Biochemist: A tryptophan sits among the strands of this site on our target, a bacterial SMP-30/Gluconolactonase/LRE-like region domain-containing protein.

The target sequence is: MFDAPRGRGPYGICTTSDGSVYYASLAGNYIARINPAGGSVTVLEPPAARQGARRVWADSRGRLWVSEWNAGQIALYDPGTGRWREWRLPGSNPMAYAVYVDDHDLVWVSDWGANALVQFDPAHETFDVLKLPSAEAGVRQLLGRSGEVWGAESGVDKLVVVRPK

The starting design, a 70-residue minibinder, is: MNFSIKILKIPYASVPIAYALTGASSFEELFEKAMKSEKLEVKEEDGKYIFEFESNGKIIKLEIEEIEEN

Computed backbone of the complex, before any changes:
Amino acid sequence: MFDAPRGRGPYGICTTSDGSVYYASLAGNYIARINPAGGSVTVLEPPAARQGARRVWADSRGRLWVSEWNAGQIALYDPGTGRWREWRLPGSNPMAYAVYVDDHDLVWVSDWGANALVQFDPAHETFDVLKLPSAEAGVRQLLGRSGEVWGAESGVDKLVVVRPK
Amino acid sequence: MNFSIKILKIPYASVPIAYALTGASSFEELFEKAMKSEKLEVKEEDGKYIFEFESNGKIIKLEIEEIEEN
Repeated sequence: MFDAPRGRGPYGICTTSDGSVYYASLAGNYIARINPAGGSVTVLEPPAARQGARRVWADSRGRLWVSEWNAGQIALYDPGTGRWREWRLPGSNPMAYAVYVDDHDLVWVSDWGANALVQFDPAHETFDVLKLPSAEAGVRQLLGRSGEVWGAESGVDKLVVVRPK
Repeated sequence: MNFSIKILKIPYASVPIAYALTGASSFEELFEKAMKSEKLEVKEEDGKYIFEFESNGKIIKLEIEEIEEN
């Protein structure tokens, strides 16, 4: 019998090109992989203690990027090696909620502590912090299209769109 | 790299209609349904953004306005 997890939030799910489905459990401090062949679930725990995995997104290489709400970090899981890497977001009190990987494999995270969107370049391990003009935006979800990143400012029921100039 | 950042608002009167037509139960769900639609078209003209997308077998068209934040 093949069962996908239910009640785990359908809008918090990402799929890799091999058909695997991933989601994050904040209270559980893990991401989960649902294997397409039998529907089995594998729990993958980022190494930081009680990190609060919030959202997950796949890059073009099938690697998983995770926002760590409690740890204020982004994390990378490489299914090919089984290894994790973690980076603390810049700022004094980072709180990472949404994560999205754009079509250039740049990682975008909403940081509620900085009230910003943060872009991370994994190739150079550099951050660019985009302070939001909306006060207490509370961006809970980031999605995108070629050349655009869109955010749901859930704290104020607005949208933000970011484009390179 | 420099970025353009724009803040947009769905007109208050359009929100309940958008929820009814899409079946969304939250702002985040409405956002996801629009942005993940394979038929999403976004037209931008003079501070207005027209989102056209398919949901529940219907074509949904939302006019969303750019606003200034200070």

How do they meet?

Structural biologist: The binder's first strand pairs with the target's last, while its second helix lies across target Leu143, Trp150 and Leu159. All the structures and binding effects here are computed, not measured. Each mutant is made from, and compared with, the best design so far.

Biochemist: What does Met1Tyr/Lys6Trp do in the binder?

Structural biologist: It is predicted to weaken binding. The terminal residue leaves target Pro164 and only grazes Asp128. In the first strand, Trp6 keeps the backbone hydrogen bond to target Val161 and leans on Arg163, but that arginine loses its salt bridge to binder Glu44, possibly a poor exchange.

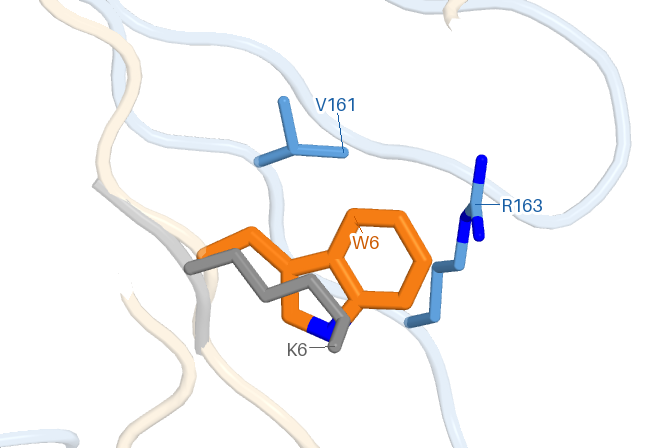
Lys6Trp beside target Val161 and Arg163, with the old side chain gray, the new one orange and target residues blue. Throughout, dashed lines are the polar contacts of just the one model drawn; the text follows the consensus of the predictions, so the two can differ.

Biochemist: And Phe3Ile/Tyr49Arg?

Structural biologist: Computed binding goes down. The first strand's Phe3 touches target Trp108, Leu130, Val162 and Pro164, whereas the smaller isoleucine reaches only Leu130 and Val162. In the third strand, Arg49 gives up tyrosine's contact with target Trp150. Losing either ring could be responsible.

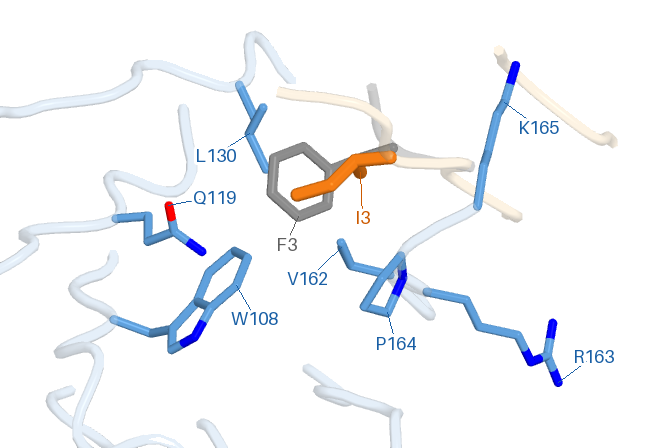
Phe3Ile among target Trp108, Leu130, Val162 and Pro164.

Biochemist: What about Phe3Tyr/Val42Ile?

Structural biologist: This mutant is predicted to strengthen binding and becomes the best design so far. Tyr3 retains phenylalanine's contacts, adds target Arg163 and hydrogen-bonds to Gln119. In the second strand, the larger Ile42 stays against target Arg145 and also reaches Trp150. Both plausibly extend an existing fit, so neither gets sole credit.

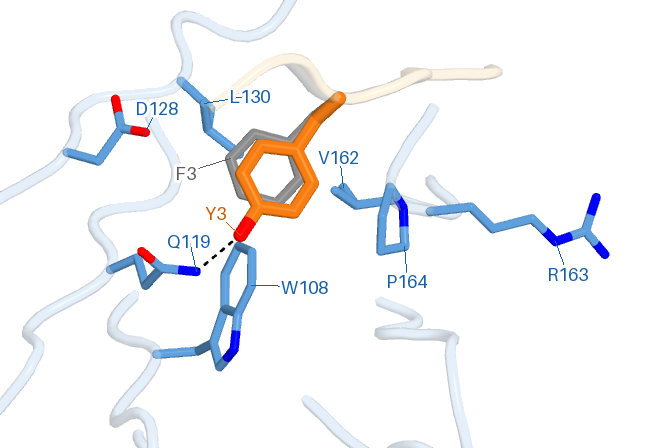
Phe3Tyr with target Trp108, Gln119, Leu130, Val162 and Pro164.

Biochemist: With those two carried forward, how does Ile67Gly/Glu69Ile fare?

Structural biologist: Computed binding falls. Both positions lie in the fourth strand. Glycine has no side chain to replace Ile67 against target Lys158. Ile69 still touches target Pro133, but loses the Ser134 contact and the Lys158 salt bridge. Glycine may also loosen the strand.

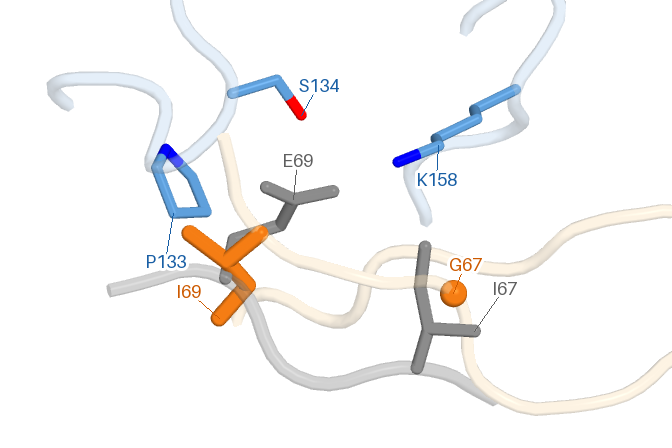
Ile67Gly/Glu69Ile near target Pro133, Ser134 and Lys158.

Biochemist: What happens with Ile7Tyr/Glu32Asn?

Structural biologist: Computed binding drops sharply. In the first strand, Ile7 nestles against target Pro133, Lys158 and Val160, and tyrosine loses the lysine. On the second helix, Asn32 hydrogen-bonds to target Gln141, which glutamate only brushed. The ring may fit poorly where a branched side chain sat, though the asparagine could contribute.

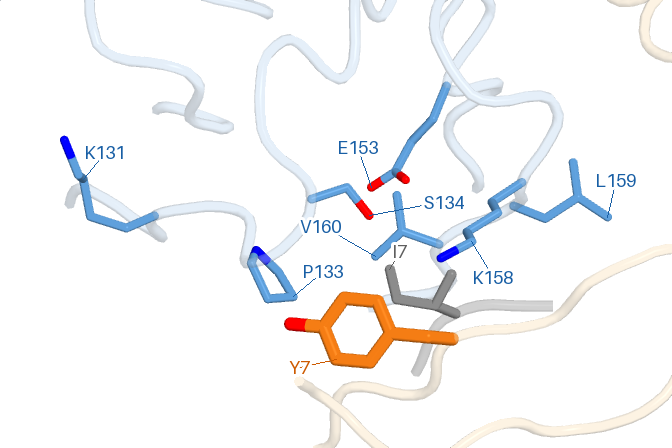
Ile7Tyr beside target Pro133, Lys158 and Val160.

Biochemist: And Glu28Gln/Lys36Tyr, both on the second helix?

Structural biologist: They are predicted to weaken binding. Glu28 rests against target Arg140, while glutamine only skims the target's Arg55, Arg140, Gln141 and Ser154. Tyr36 keeps the contact with target Leu143 and adds target Arg8. Removing a negative charge near two arginines may be the cost.

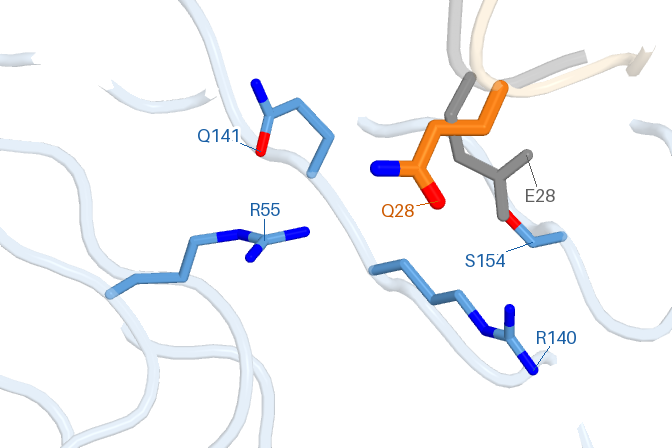
Glu28Gln with target Arg55, Arg140, Gln141 and Ser154.

Biochemist: How about Lys6Phe/Glu28Thr?

Structural biologist: Computed binding goes down. Phe6 keeps the backbone pairing and adds packing against target Val161 and Arg163. Thr28 trades target Arg140 for a hydrogen bond to Ser154. That again fits a preference for an acid at 28, although the lost lysine could matter too.

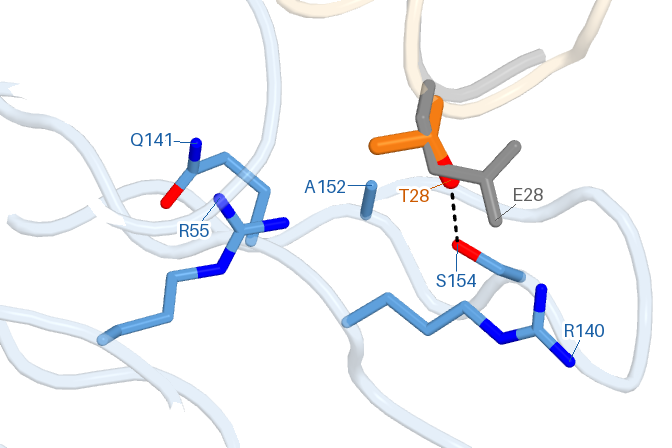
Glu28Thr near target Arg55, Arg140 and Ser154.

Biochemist: What comes of Ile7Ala/Glu69Asn?

Structural biologist: A large fall in predicted binding. Both new residues touch only target Pro133. Alanine is too short to reach the target's Lys158 and Val160, and neutral Asn69 loses Ser134 and the salt bridge to Lys158. Together they probably leave this patch poorly covered.

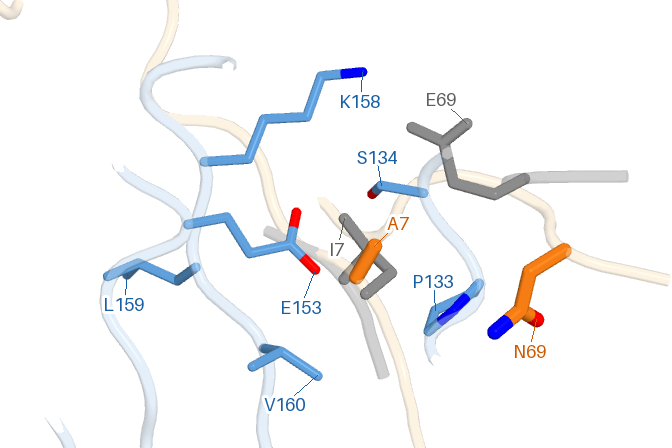
Ile7Ala/Glu69Asn with target Pro133, Ser134, Lys158 and Val160.

Biochemist: And Ile5Thr/Ile7Thr?

Structural biologist: That pair is predicted to weaken binding greatly. Binder position 5 shifts from target Leu130 and Pro133 to Val160, and position 7 keeps only target Lys158. Threonine is branched like isoleucine and suits strands, so the likelier problem is lost hydrophobic bulk.

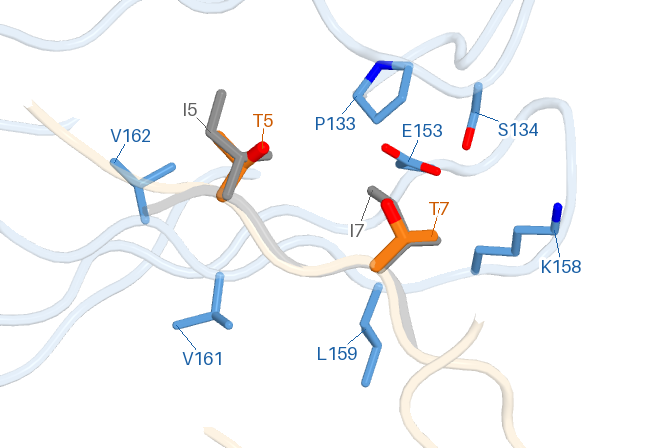
Ile5Thr/Ile7Thr near target Pro133, Lys158 and Val162.

Biochemist: What does Ile7Gln/Leu8Met give?

Structural biologist: Much weaker computed binding. Gln7 keeps target Pro133 and hydrogen-bonds to Ser134 and Glu153, but abandons Lys158 and Val160. Met8 preserves leucine's contacts with target Trp150 and Leu159 and adds Val161. New polar bonds apparently cannot replace the isoleucine's packing, though methionine may share the blame.

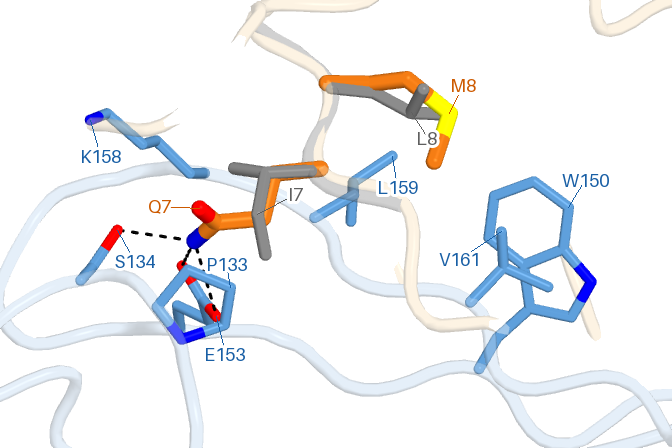
Ile7Gln/Leu8Met with target Pro133, Ser134, Trp150, Glu153 and Leu159.

Biochemist: How does Glu44Ile/Tyr49Met compare?

Structural biologist: Computed binding goes down steeply. In the second strand, Ile44 ends a close approach between like charges at target Glu148, but also removes the salt bridge to Arg163. Met49 scarcely reaches target Trp150, where tyrosine packed. The bridge, the ring or both seem valuable.

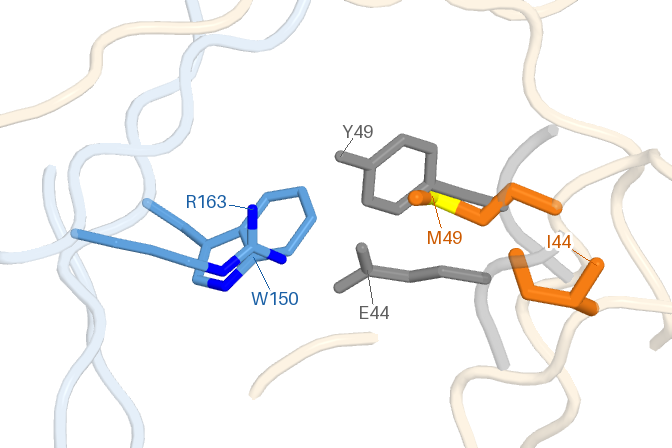
Glu44Ile/Tyr49Met beside target Trp150 and Arg163.

Biochemist: And Asn2Thr/Lys6Gln?

Structural biologist: It is predicted to weaken binding markedly. In the opening loop, Thr2 keeps the backbone bond to target Lys165 but stops packing against it. Gln6 gains contact with target Val161 and a hydrogen bond to Arg163, while binder Leu8 loses its packing on target Leu159. These mixed changes don't explain so large a drop.

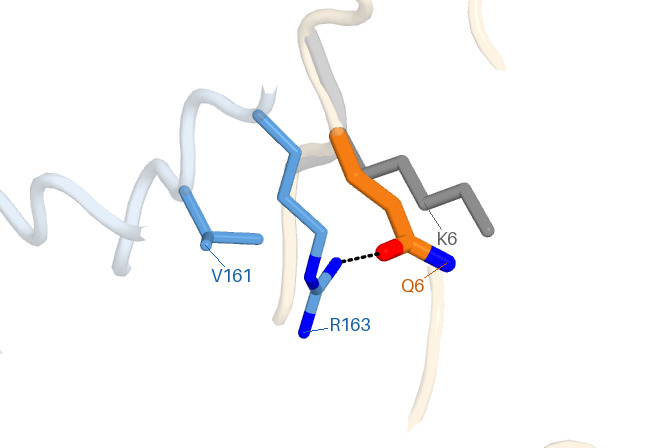
Lys6Gln next to target Val161 and Arg163.

Biochemist: What about Ser4Phe/Glu29Tyr?

Structural biologist: Predicted binding declines. Like serine, Phe4 in the first strand pairs with the backbone of target Arg163 and touches Lys165. Position 29, on the second helix, has no lasting target contact either way. The contacts offer no clear cause.

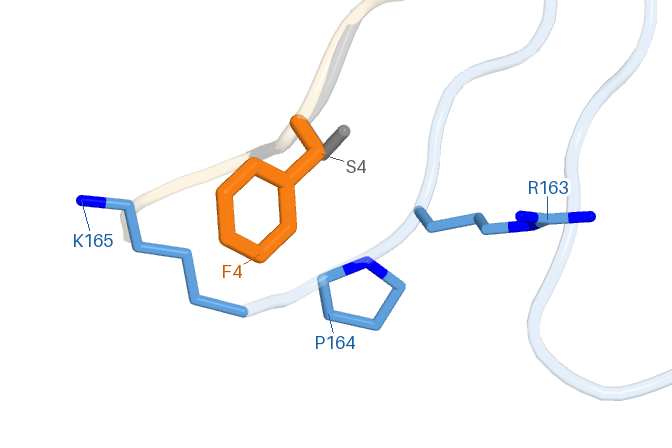
Ser4Phe alongside target Arg163, Pro164 and Lys165.

Biochemist: What is the effect of Leu8Met/Phe51Gln?

Structural biologist: Computed binding falls a long way. Here Met8 keeps its backbone bond but loses leucine's packing against target Trp150 and Leu159. In the third strand, Gln51 still touches that tryptophan, but a polar amide replacing a ring may unsettle the hydrophobic cluster around it.

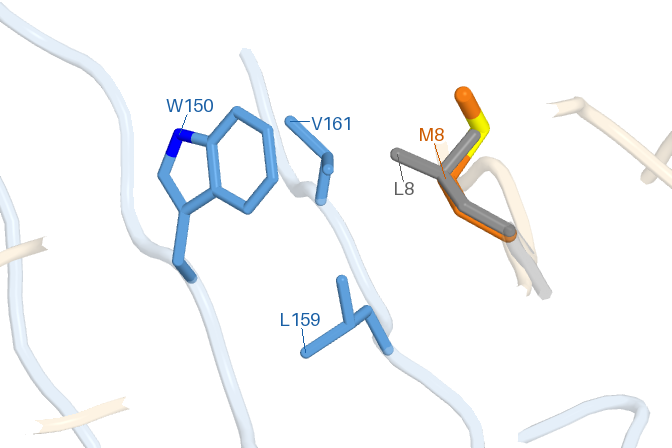
Leu8Met with target Trp150, Leu159 and Val161.

Biochemist: And Glu32Ile/Glu69Ser?

Structural biologist: Computed binding goes up, making this the best design so far. Ile32 settles against target Gln141, where glutamate made only glancing contact. Ser69 lets go of target Pro133, Ser134 and Lys158, while binder Glu68 picks up the proline. Better helix packing may explain the gain, though neither substitution is tested alone. The salt bridge from 69 looks dispensable, which points toward Gly67 and Ala7 in the earlier losses.

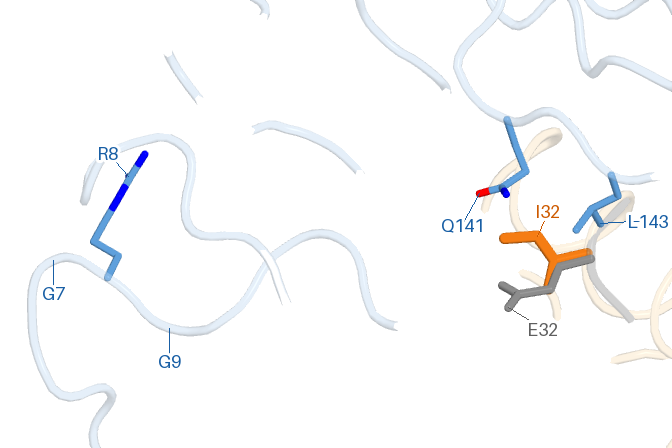
Glu32Ile near target Arg8, Gln141 and Leu143.

Biochemist: Keeping that pair too, what does Met1Gln/Ile5Val do?

Structural biologist: Predicted binding is about the same, so neither is kept. Gln1 only brushes target Asp128 and Pro164, where methionine packed on the proline. Val5 retains target Pro133 and adds Leu130, suggesting that a smaller side chain is tolerated if it stays hydrophobic.

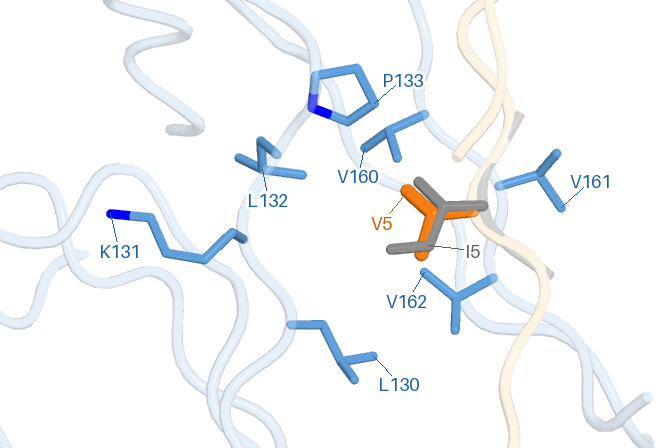
Ile5Val among target Leu130, Pro133, Val160 and Val162.

Biochemist: How about Glu41Asp/Phe51Ile?

Structural biologist: Computed binding is essentially unchanged, and the best design so far stands. Neither acid at 41, in the second strand, holds a target contact. Ile51 meets target Trp150 as phenylalanine does. Set beside the glutamine mutant, this suggests that position 51 needs hydrophobicity more than a ring.

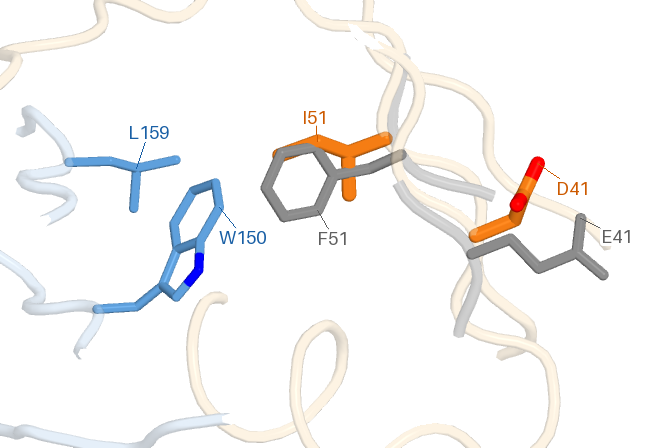
Glu41Asp/Phe51Ile with target Trp150 and Leu159.

Biochemist: And Asn2Trp/Leu8Met?

Structural biologist: This mutant is predicted to weaken binding. Trp2 keeps asparagine's contacts with target Lys165, and Met8 keeps leucine's while adding target Val161. Binder Lys6 comes close to the similarly charged target Arg163, but otherwise the contacts explain little. Every mutant carrying Met8 loses ground, perhaps because methionine is more flexible than leucine.

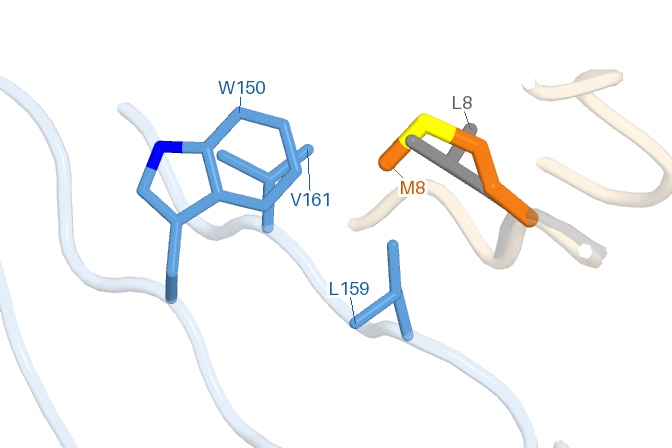
Leu8Met beside target Trp150, Leu159 and Val161.

Biochemist: Which design is best overall?

Structural biologist: The one carrying Phe3Tyr/Glu32Ile/Val42Ile/Glu69Ser. It is predicted to bind far more strongly than the starting design, and its interface is modelled with confidence.

Its sequence is: MNYSIKILKIPYASVPIAYALTGASSFEELFIKAMKSEKLEIKEEDGKYIFEFESNGKIIKLEIEEIESN

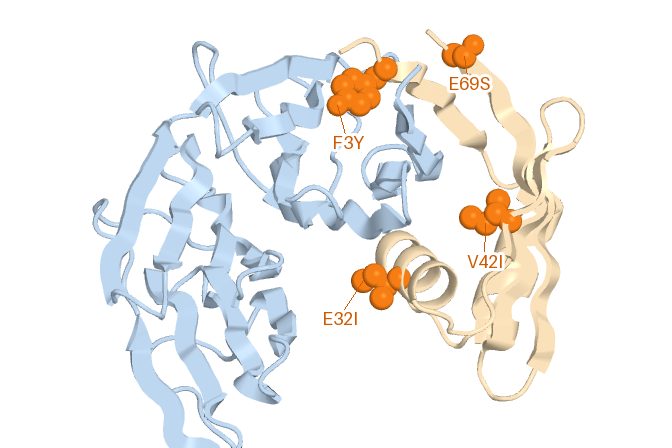
The whole final complex, with the target pale blue, the binder pale orange and the side chains that differ from the start as orange spheres.

Biochemist: So what does this target want from a binder?

Structural biologist: The predictions favor backbone pairing from binder positions 2, 4, 6 and 8 to target Lys165, Arg163, Val161 and Leu159, supported by fitted hydrophobic side chains. Because the substitutions come in pairs, each single preference is an inference. Position 3 suits an aromatic ring near target Trp108, with tyrosine also reaching Gln119. Position 5 accepts isoleucine or valine, and position 7 favors isoleucine against target Pro133, Lys158 and Val160.

Around target Trp150, the favored design gathers Leu8, Phe31, Met35, Ile42, Tyr49 and a hydrophobic residue at 51, with binder Phe27 nearby on target Leu159. Phe27, Phe31 and Met35 are never varied, so their case rests on contacts alone. At the edges, it places Ile32 against target Gln141, Glu28 by target Arg55 and Arg140, and Glu44 by target Arg163.

The predictions argue most consistently against small, polar or aromatic replacements for binder Ile7. They also discourage methionine at 8, replacing Lys6 or Tyr49, a polar residue at 51, glycine at 67 and removing the acids at 28 and 44. Extra contacts seem to help most when they leave the existing packing intact.